# Designing a minibinder for a YCII-related domain

A phenylalanine near the target's C-terminus touches six side chains of our starting binder. The target is a YCII-related domain-containing protein from Bacteroidota, and the binder is a 90-residue miniprotein.

Target: MFIIDLIYKVSAEEVDTFLEAHKKYLQENYDNGNFNVSGRKNPRIGGIILAKGNNRELIDHLISSDPFKINNIAAYQVTEFIPTKFAKEFSFFIS

Starting binder: SLEVKMVVKILQDLAEFLKKTPEAVEILNKLIEKVRGSDDKKEIVKLVNQSLKRVHMVMLRVSDDEDEVYEAADEMNKALDKVTVIMLLQ

The predicted pose of the binder on its target:
């Protein structure tokens, strides 16, 4: 699994300009199972996306399509982790 | 199309794997019918993912064996990965 860590590079006003496009991008990736959950950081300095899979090149490709990446809204840091323990209810959503 | 036939085969193999769970097989059989009737590749991947979420909920409810739930989840994720490659990454 991957943690995609976003840090905003621009003002909240400029983030909001691309927010609807970013949300549509997220929804497409929820629909196809690439992303399981995303949310804003607290405080709102960025966001986090949890992505399925073990292929870093695919993750980098998915990031390249994010409107926030395309428009230089956020810096991205990617961490891979291996889920070795999890609640049974999450079995389909981890890999 | 050839891609749709390949997806149907993947789903049929998954249904055979889950044959001891009739409710899961029923969900997969209904999904196969929807896939055969569709020519929208993004919609097919969405339908497969949605149906596999429902199968997962069935397995959680009806199975007393955690290993059975984990094995079903693993096979479902393998199937979804194959469907995604066929529909979206060719």
């Amino acid at each position: 699994m991957f943690i995609i860590d976003l840090i905003y590079k621009v003002s909240a006003e400029e983030v909001d300009t691309f927010l609807e496009a970013h949300k549509k991008y997220l929804q497409e990736n929820y629909d196809n199972g690439n992303f399981n959950v995303s949310g804003r950081k607290n405080p709102r300095i960025g966001g986090i996306i949890l992505a399925k899979g073990n292929n870093r090149e695919l993750i980098d490709h998915l990031i390249s399509s994010d409107p926030f990446k395309i428009n230089n809204i956020a810096a991205y840091q990617v961490t891979e982790f291996i889920p070795t323990k999890f609640a049974k209810e999450f079995s389909f959503f981890i890999s | 199309s050839l891609e749709v036939k390949m997806v149907v085969k993947i789903l049929q193999d998954l249904a055979e794997f889950l044959k001891k769970t009739p409710e899961a097989v029923e969900i997969l059989n209904k999904l196969i019918e929807k896939v055969r009737g569709s020519d929208d590749k993004k919609e097919i991947v969405k339908l497969v993912n949605q149906s596999l979420k429902r199968v997962h909920m069935v397995m959680l409810r009806v199975s007393d064996d955690e290993d059975e739930v984990y094995e079903a989840a693993d096979e479902m994720n393998k199937a979804l990965d194959k469907v995604t490659v066929i529909m979206l990454l060719q």

That phenylalanine, target F92, lies against binder helices 3 and 4. Every structure and outcome here is computed, not measured in the lab. Each mutant changes the current lead, the best binder so far.

## Helix 3, helix 4 and nearby loops

Problem: Would S38->N be predicted to bind less well than the starting design?

Solution: Yes, far less well. Binder S38 sits in a loop with no steady target contact, yet the mutant cannot be placed confidently on the target. The contacts do not explain this.

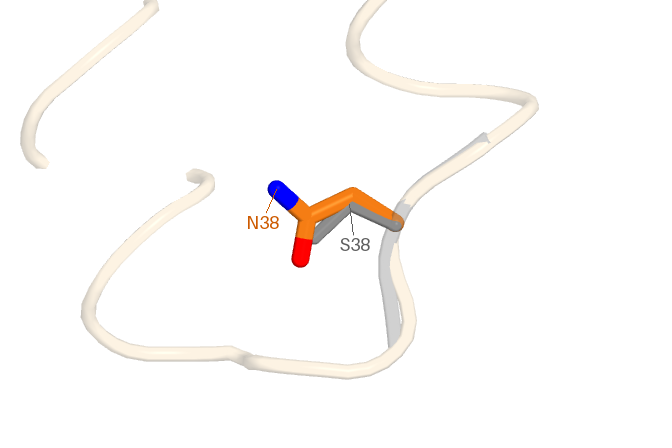
S38->N overlaid on the earlier pose, old side chain gray and new orange, with no target residue (otherwise blue) near enough to draw. Only one of the repeated predictions is pictured each time, with dashes for its possible hydrogen bonds; the discussion ignores those that don't recur across predictions.

Problem: Is predicted binding lost with N77->A?

Solution: Yes, it declines. On helix 4, N77 hydrogen-bonds to target K52 and the backbone of target F92, and also rests against F92. Alanine has no amide to make those bonds, which probably explains why its placement is uncertain.

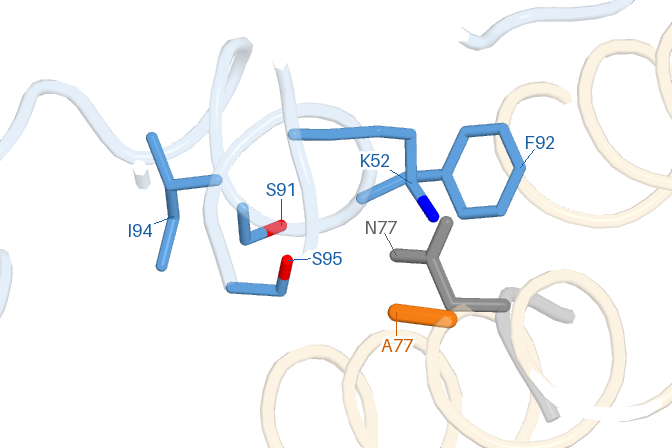
N77->A with target K52, S91, F92, I94 and S95.

Problem: Is L89->N enhancing, neutral or detrimental for modelled affinity?

Solution: Enhancing, and it becomes the current lead. Neither side chain at this loop position steadily touches the target, but binder Q90 now lies against target L58. Perhaps the polar replacement lets the tail settle differently.

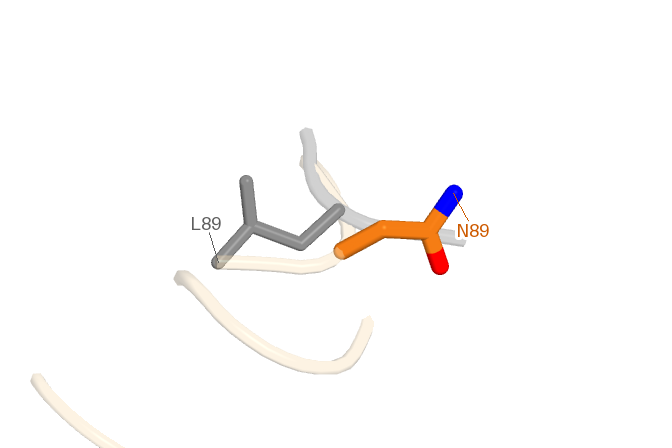
L89->N, with no target residue close enough to draw.

Problem: Would N49->Q/K53->F/H56->F be expected to bind less well than the current lead?

Solution: Yes, far less well, with no reliable pose. Along helix 3, N49 hydrogen-bonds to the backbone of target Y30 and D31, K53 lies against target F92 and F93, and H56 bonds to the backbone of target E89. Phenylalanine cannot replace histidine's bond, and glutamine may overreach, but no single change can be blamed.

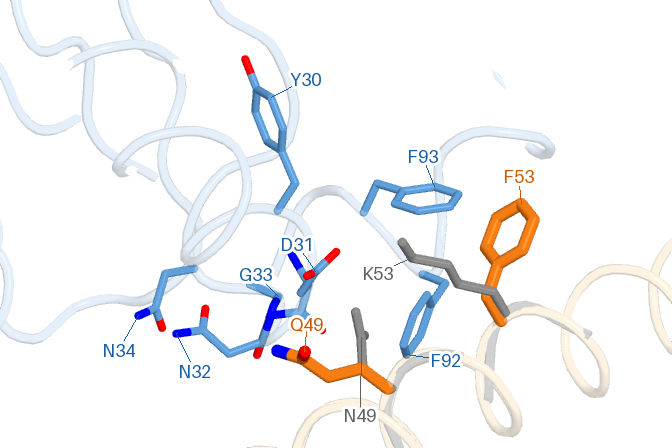
K53->F and N49->Q overlaid on the earlier pose, with target Y30 to N34, F92 and F93.

## Helix 4 and the flanks of the site

Problem: Does T84->S cost any predicted binding?

Solution: No, binding is predicted to improve, and serine is carried forward. Both residues only graze target N32 from helix 4. Serine drops a methyl group and keeps the hydroxyl, but the contacts leave the gain unexplained.

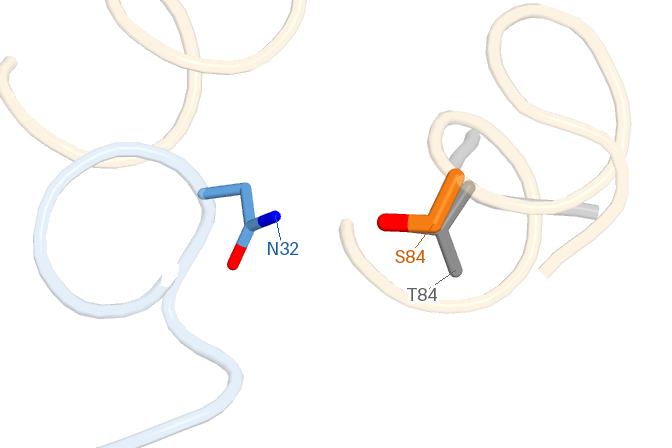
T84->S with target N32.

Problem: How would you classify N49->Q/L60->H/Y70->M for predicted affinity?

Solution: Strongly detrimental, with no dependable placement. Besides altering the backbone-binding N49, it replaces L60, which lies against target K88 and E89, and Y70, whose ring covers target F86, K88 and S91. Both mutants containing N49->Q fare badly, though neither isolates it.

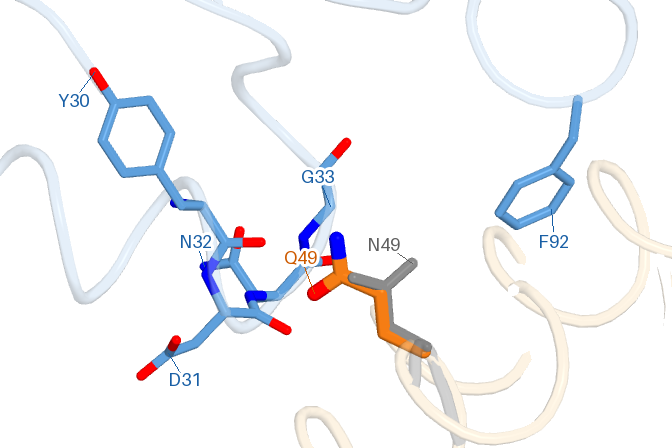
N49->Q overlaid on the earlier pose, with target Y30 to G33 and F92.

Problem: Would K78->Q be modelled as binding less well than the current lead?

Solution: No, about as well, and the current lead stays. Neither residue at this helix 4 position steadily contacts the target, so the charge seems dispensable.

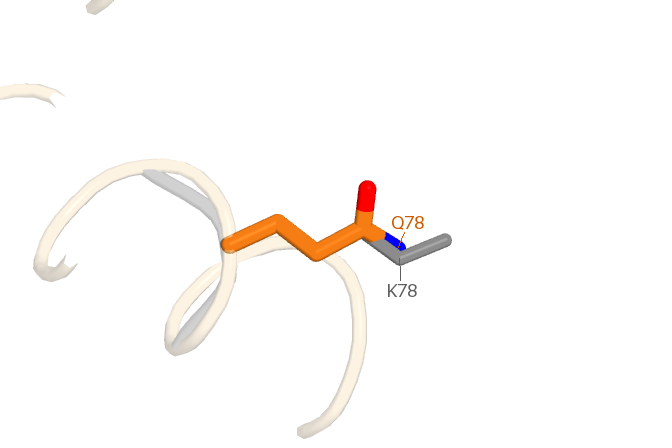
K78->Q, with no target residue within drawing range.

Problem: Is computed binding lost with E66->R?

Solution: Yes, it weakens. Both residues reach target K88 from helix 4, but arginine puts like charges together, a plausible penalty. Binder V69 gains contact with that lysine, while binder H56 loses its bond to the backbone of target E89.

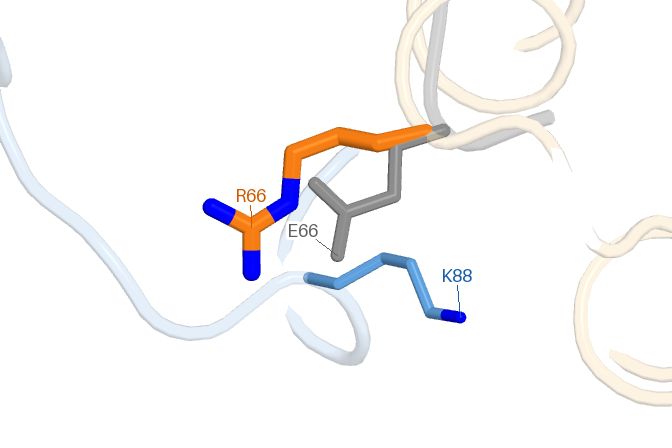
E66->R with target K88.

Problem: Does H56->V/Y70->H/S84->G raise, preserve or lower predicted affinity?

Solution: It lowers it greatly. V56 touches only target F92, losing the backbone bond; H70 keeps only target F86; G84 has no steady contact. Binder E66 and A73 also let go of target K88 and F92, respectively. Together, the smaller side chains seem to leave the interface underfilled.

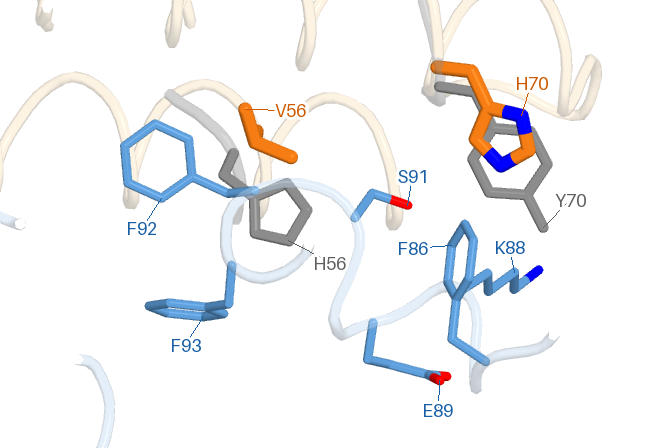
H56->V and Y70->H with target F86, K88, E89, S91, F92 and F93.

## The surface around the interface

Problem: Would G37->K be predicted to bind less well than the current lead?

Solution: No, about equally well, and it is not kept. Neither glycine nor lysine steadily reaches the target from this spot on helix 2.

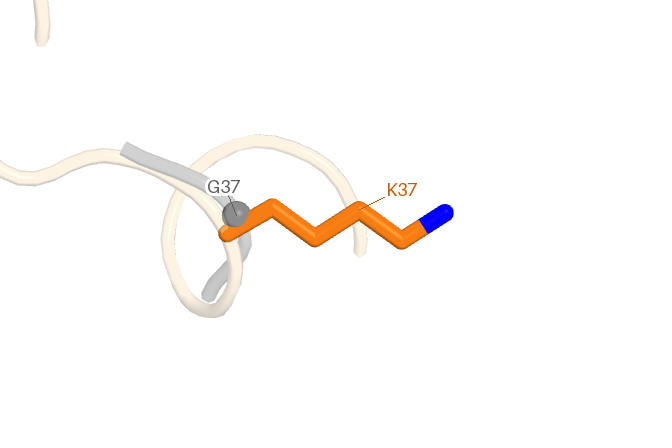
G37->K, with no target residue near enough to show.

Problem: Is modelled binding lost with K30->E/D74->E/K78->Q?

Solution: No, it is roughly preserved, and the current lead stands. Position 30 on helix 2 and positions 74 and 78 on helix 4 lack steady target contacts before and after.

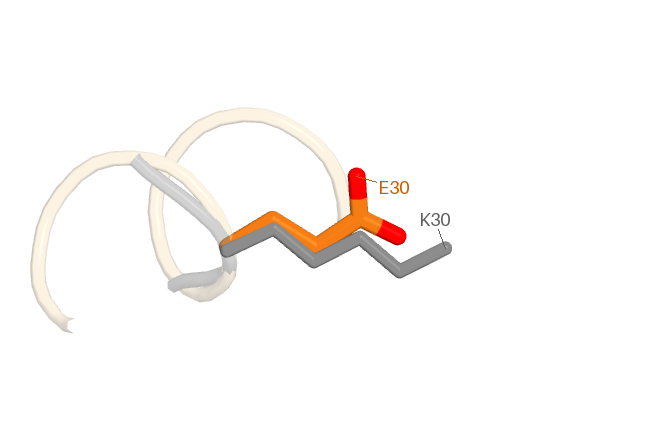
K30->E, with no target residue close enough to appear.

## Helix 4 opposite target N32 and N34

Problem: Is S84->E enhancing, neutral or detrimental for computed affinity?

Solution: Strongly detrimental. Serine grazes target N32; glutamate also brushes target G33 and N34 but forms no hydrogen bond. It may be bringing a charge to the interface without a partner.

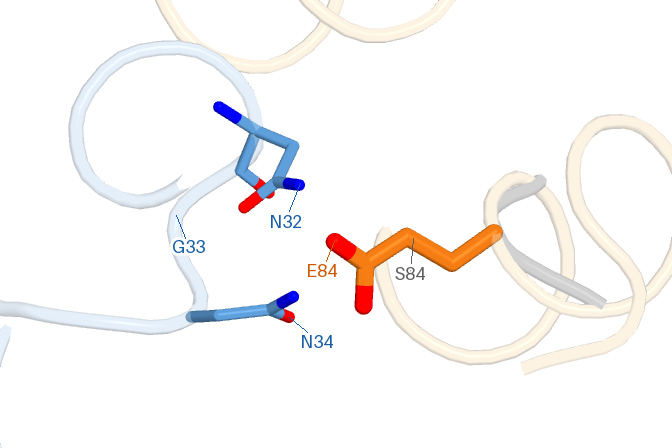
S84->E with target N32, G33 and N34.

Problem: Would S84->I be expected to bind less well than the current lead?

Solution: Yes, much less well. Isoleucine only skims target N32 and N34. Branched like the original threonine, and unable to hydrogen-bond, its side chain probably suits this polar patch poorly.

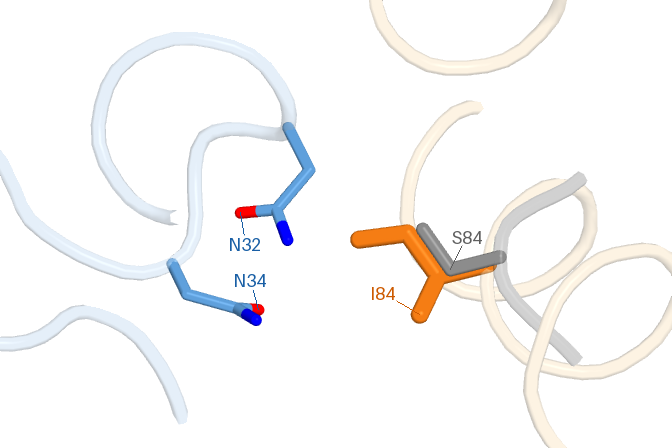
S84->I with target N32 and N34.

Problem: Is predicted binding lost with K30->E/E71->R/S84->K?

Solution: No, it improves, and all three changes enter the current lead. Where serine grazed target N32, K84 hydrogen-bonds to target N34. Binder positions 30 and 71 make no steady target contact either way. Lysine's long, flexible hydrogen-bond donor is a plausible cause, but no mutant isolates it.

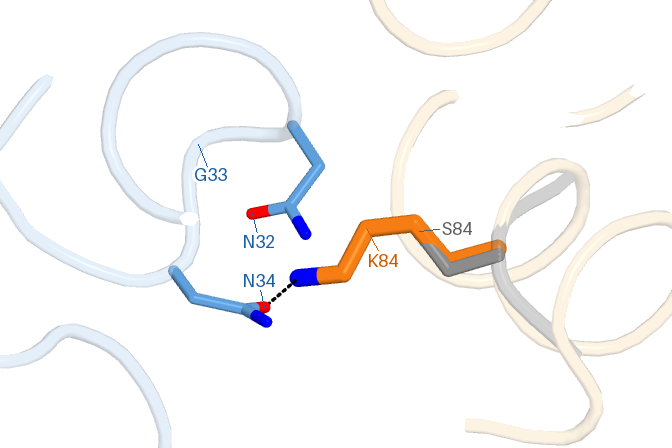
S84->K with target N32, G33 and N34.

## Across both binding helices

Problem: How would you classify N49->A/K84->E/L88->R for modelled affinity?

Solution: Strongly detrimental, and the pose becomes uncertain. Alanine removes the amide that holds the target backbone, glutamate cannot donate lysine's bond to target N34, and arginine adds charge where L88 grazed target N32. Any of these may contribute.

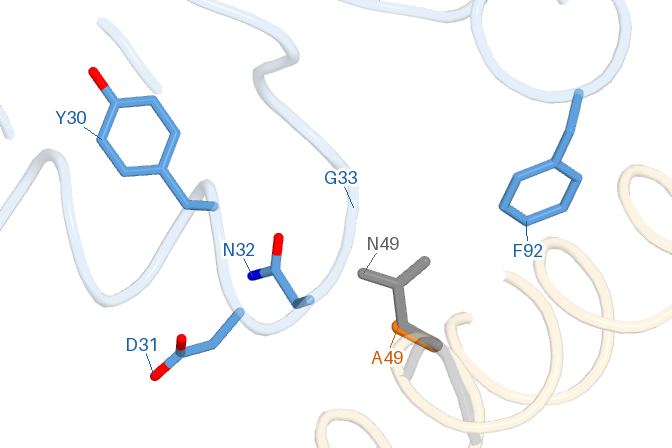
N49->A overlaid on the earlier pose, with target Y30 to G33 and F92.

Problem: Would L52->S/Y70->K/L88->F be predicted to bind less well than the current lead?

Solution: Yes, less well. S52 still touches target F92, but K70 retains only target F86, and F88 has no steady contact. Binder K84 gains a bond to the backbone of target N32, while binder Q90 loses its bond to target N34 and its contact with target L58. The combined losses apparently outweigh the new bond.

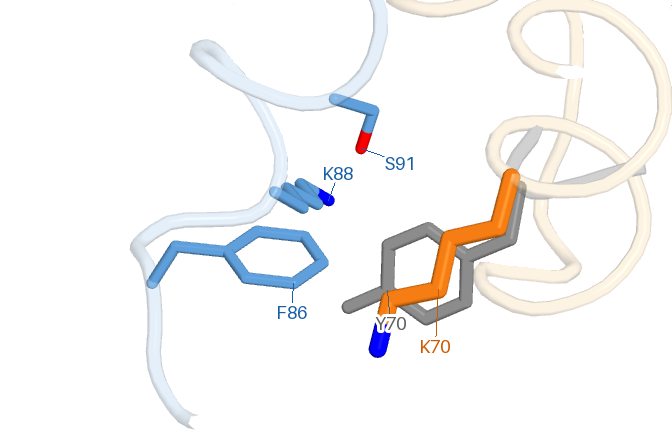
Y70->K with target F86, K88 and S91.

## The whole interface

The best design carries K30->E/E71->R/T84->K/L89->N. It is predicted to bind far better than the start, with a confidently modelled interface.

Final binder: SLEVKMVVKILQDLAEFLKKTPEAVEILNELIEKVRGSDDKKEIVKLVNQSLKRVHMVMLRVSDDEDEVYRAADEMNKALDKVKVIMLNQ

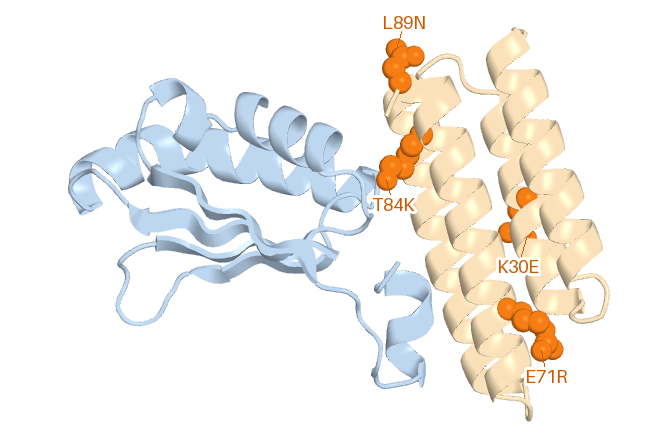
The final complex, target pale blue and binder pale orange, with side chains that differ from the start as orange spheres.

What does this target want? The predictions favor surrounding target F92 with nonpolar surface from binder L52, K53, H56, A73 and M76. Around that center they favor hydrogen bonds to the target backbone, from amides at binder positions 49 and 77 and histidine at 56. Of these, only N77 is tested alone.

On one flank, the favored design offers target K88 a leucine at 60, an acid at 66 and a broad aromatic ring at 70. On the other, binder K42 and K46 form salt bridges with target E28 and D31, while binder K84 and Q90 hydrogen-bond to target N34.

At binder position 84, the predictions favor small serine or, alongside its companion changes, lysine, and disfavor glutamate and isoleucine. They also argue against arginine at 66 and against replacing several central contacts at once. Even positions away from the target deserve care, since the loop changes at 38 and 89 shift predicted binding in opposite directions.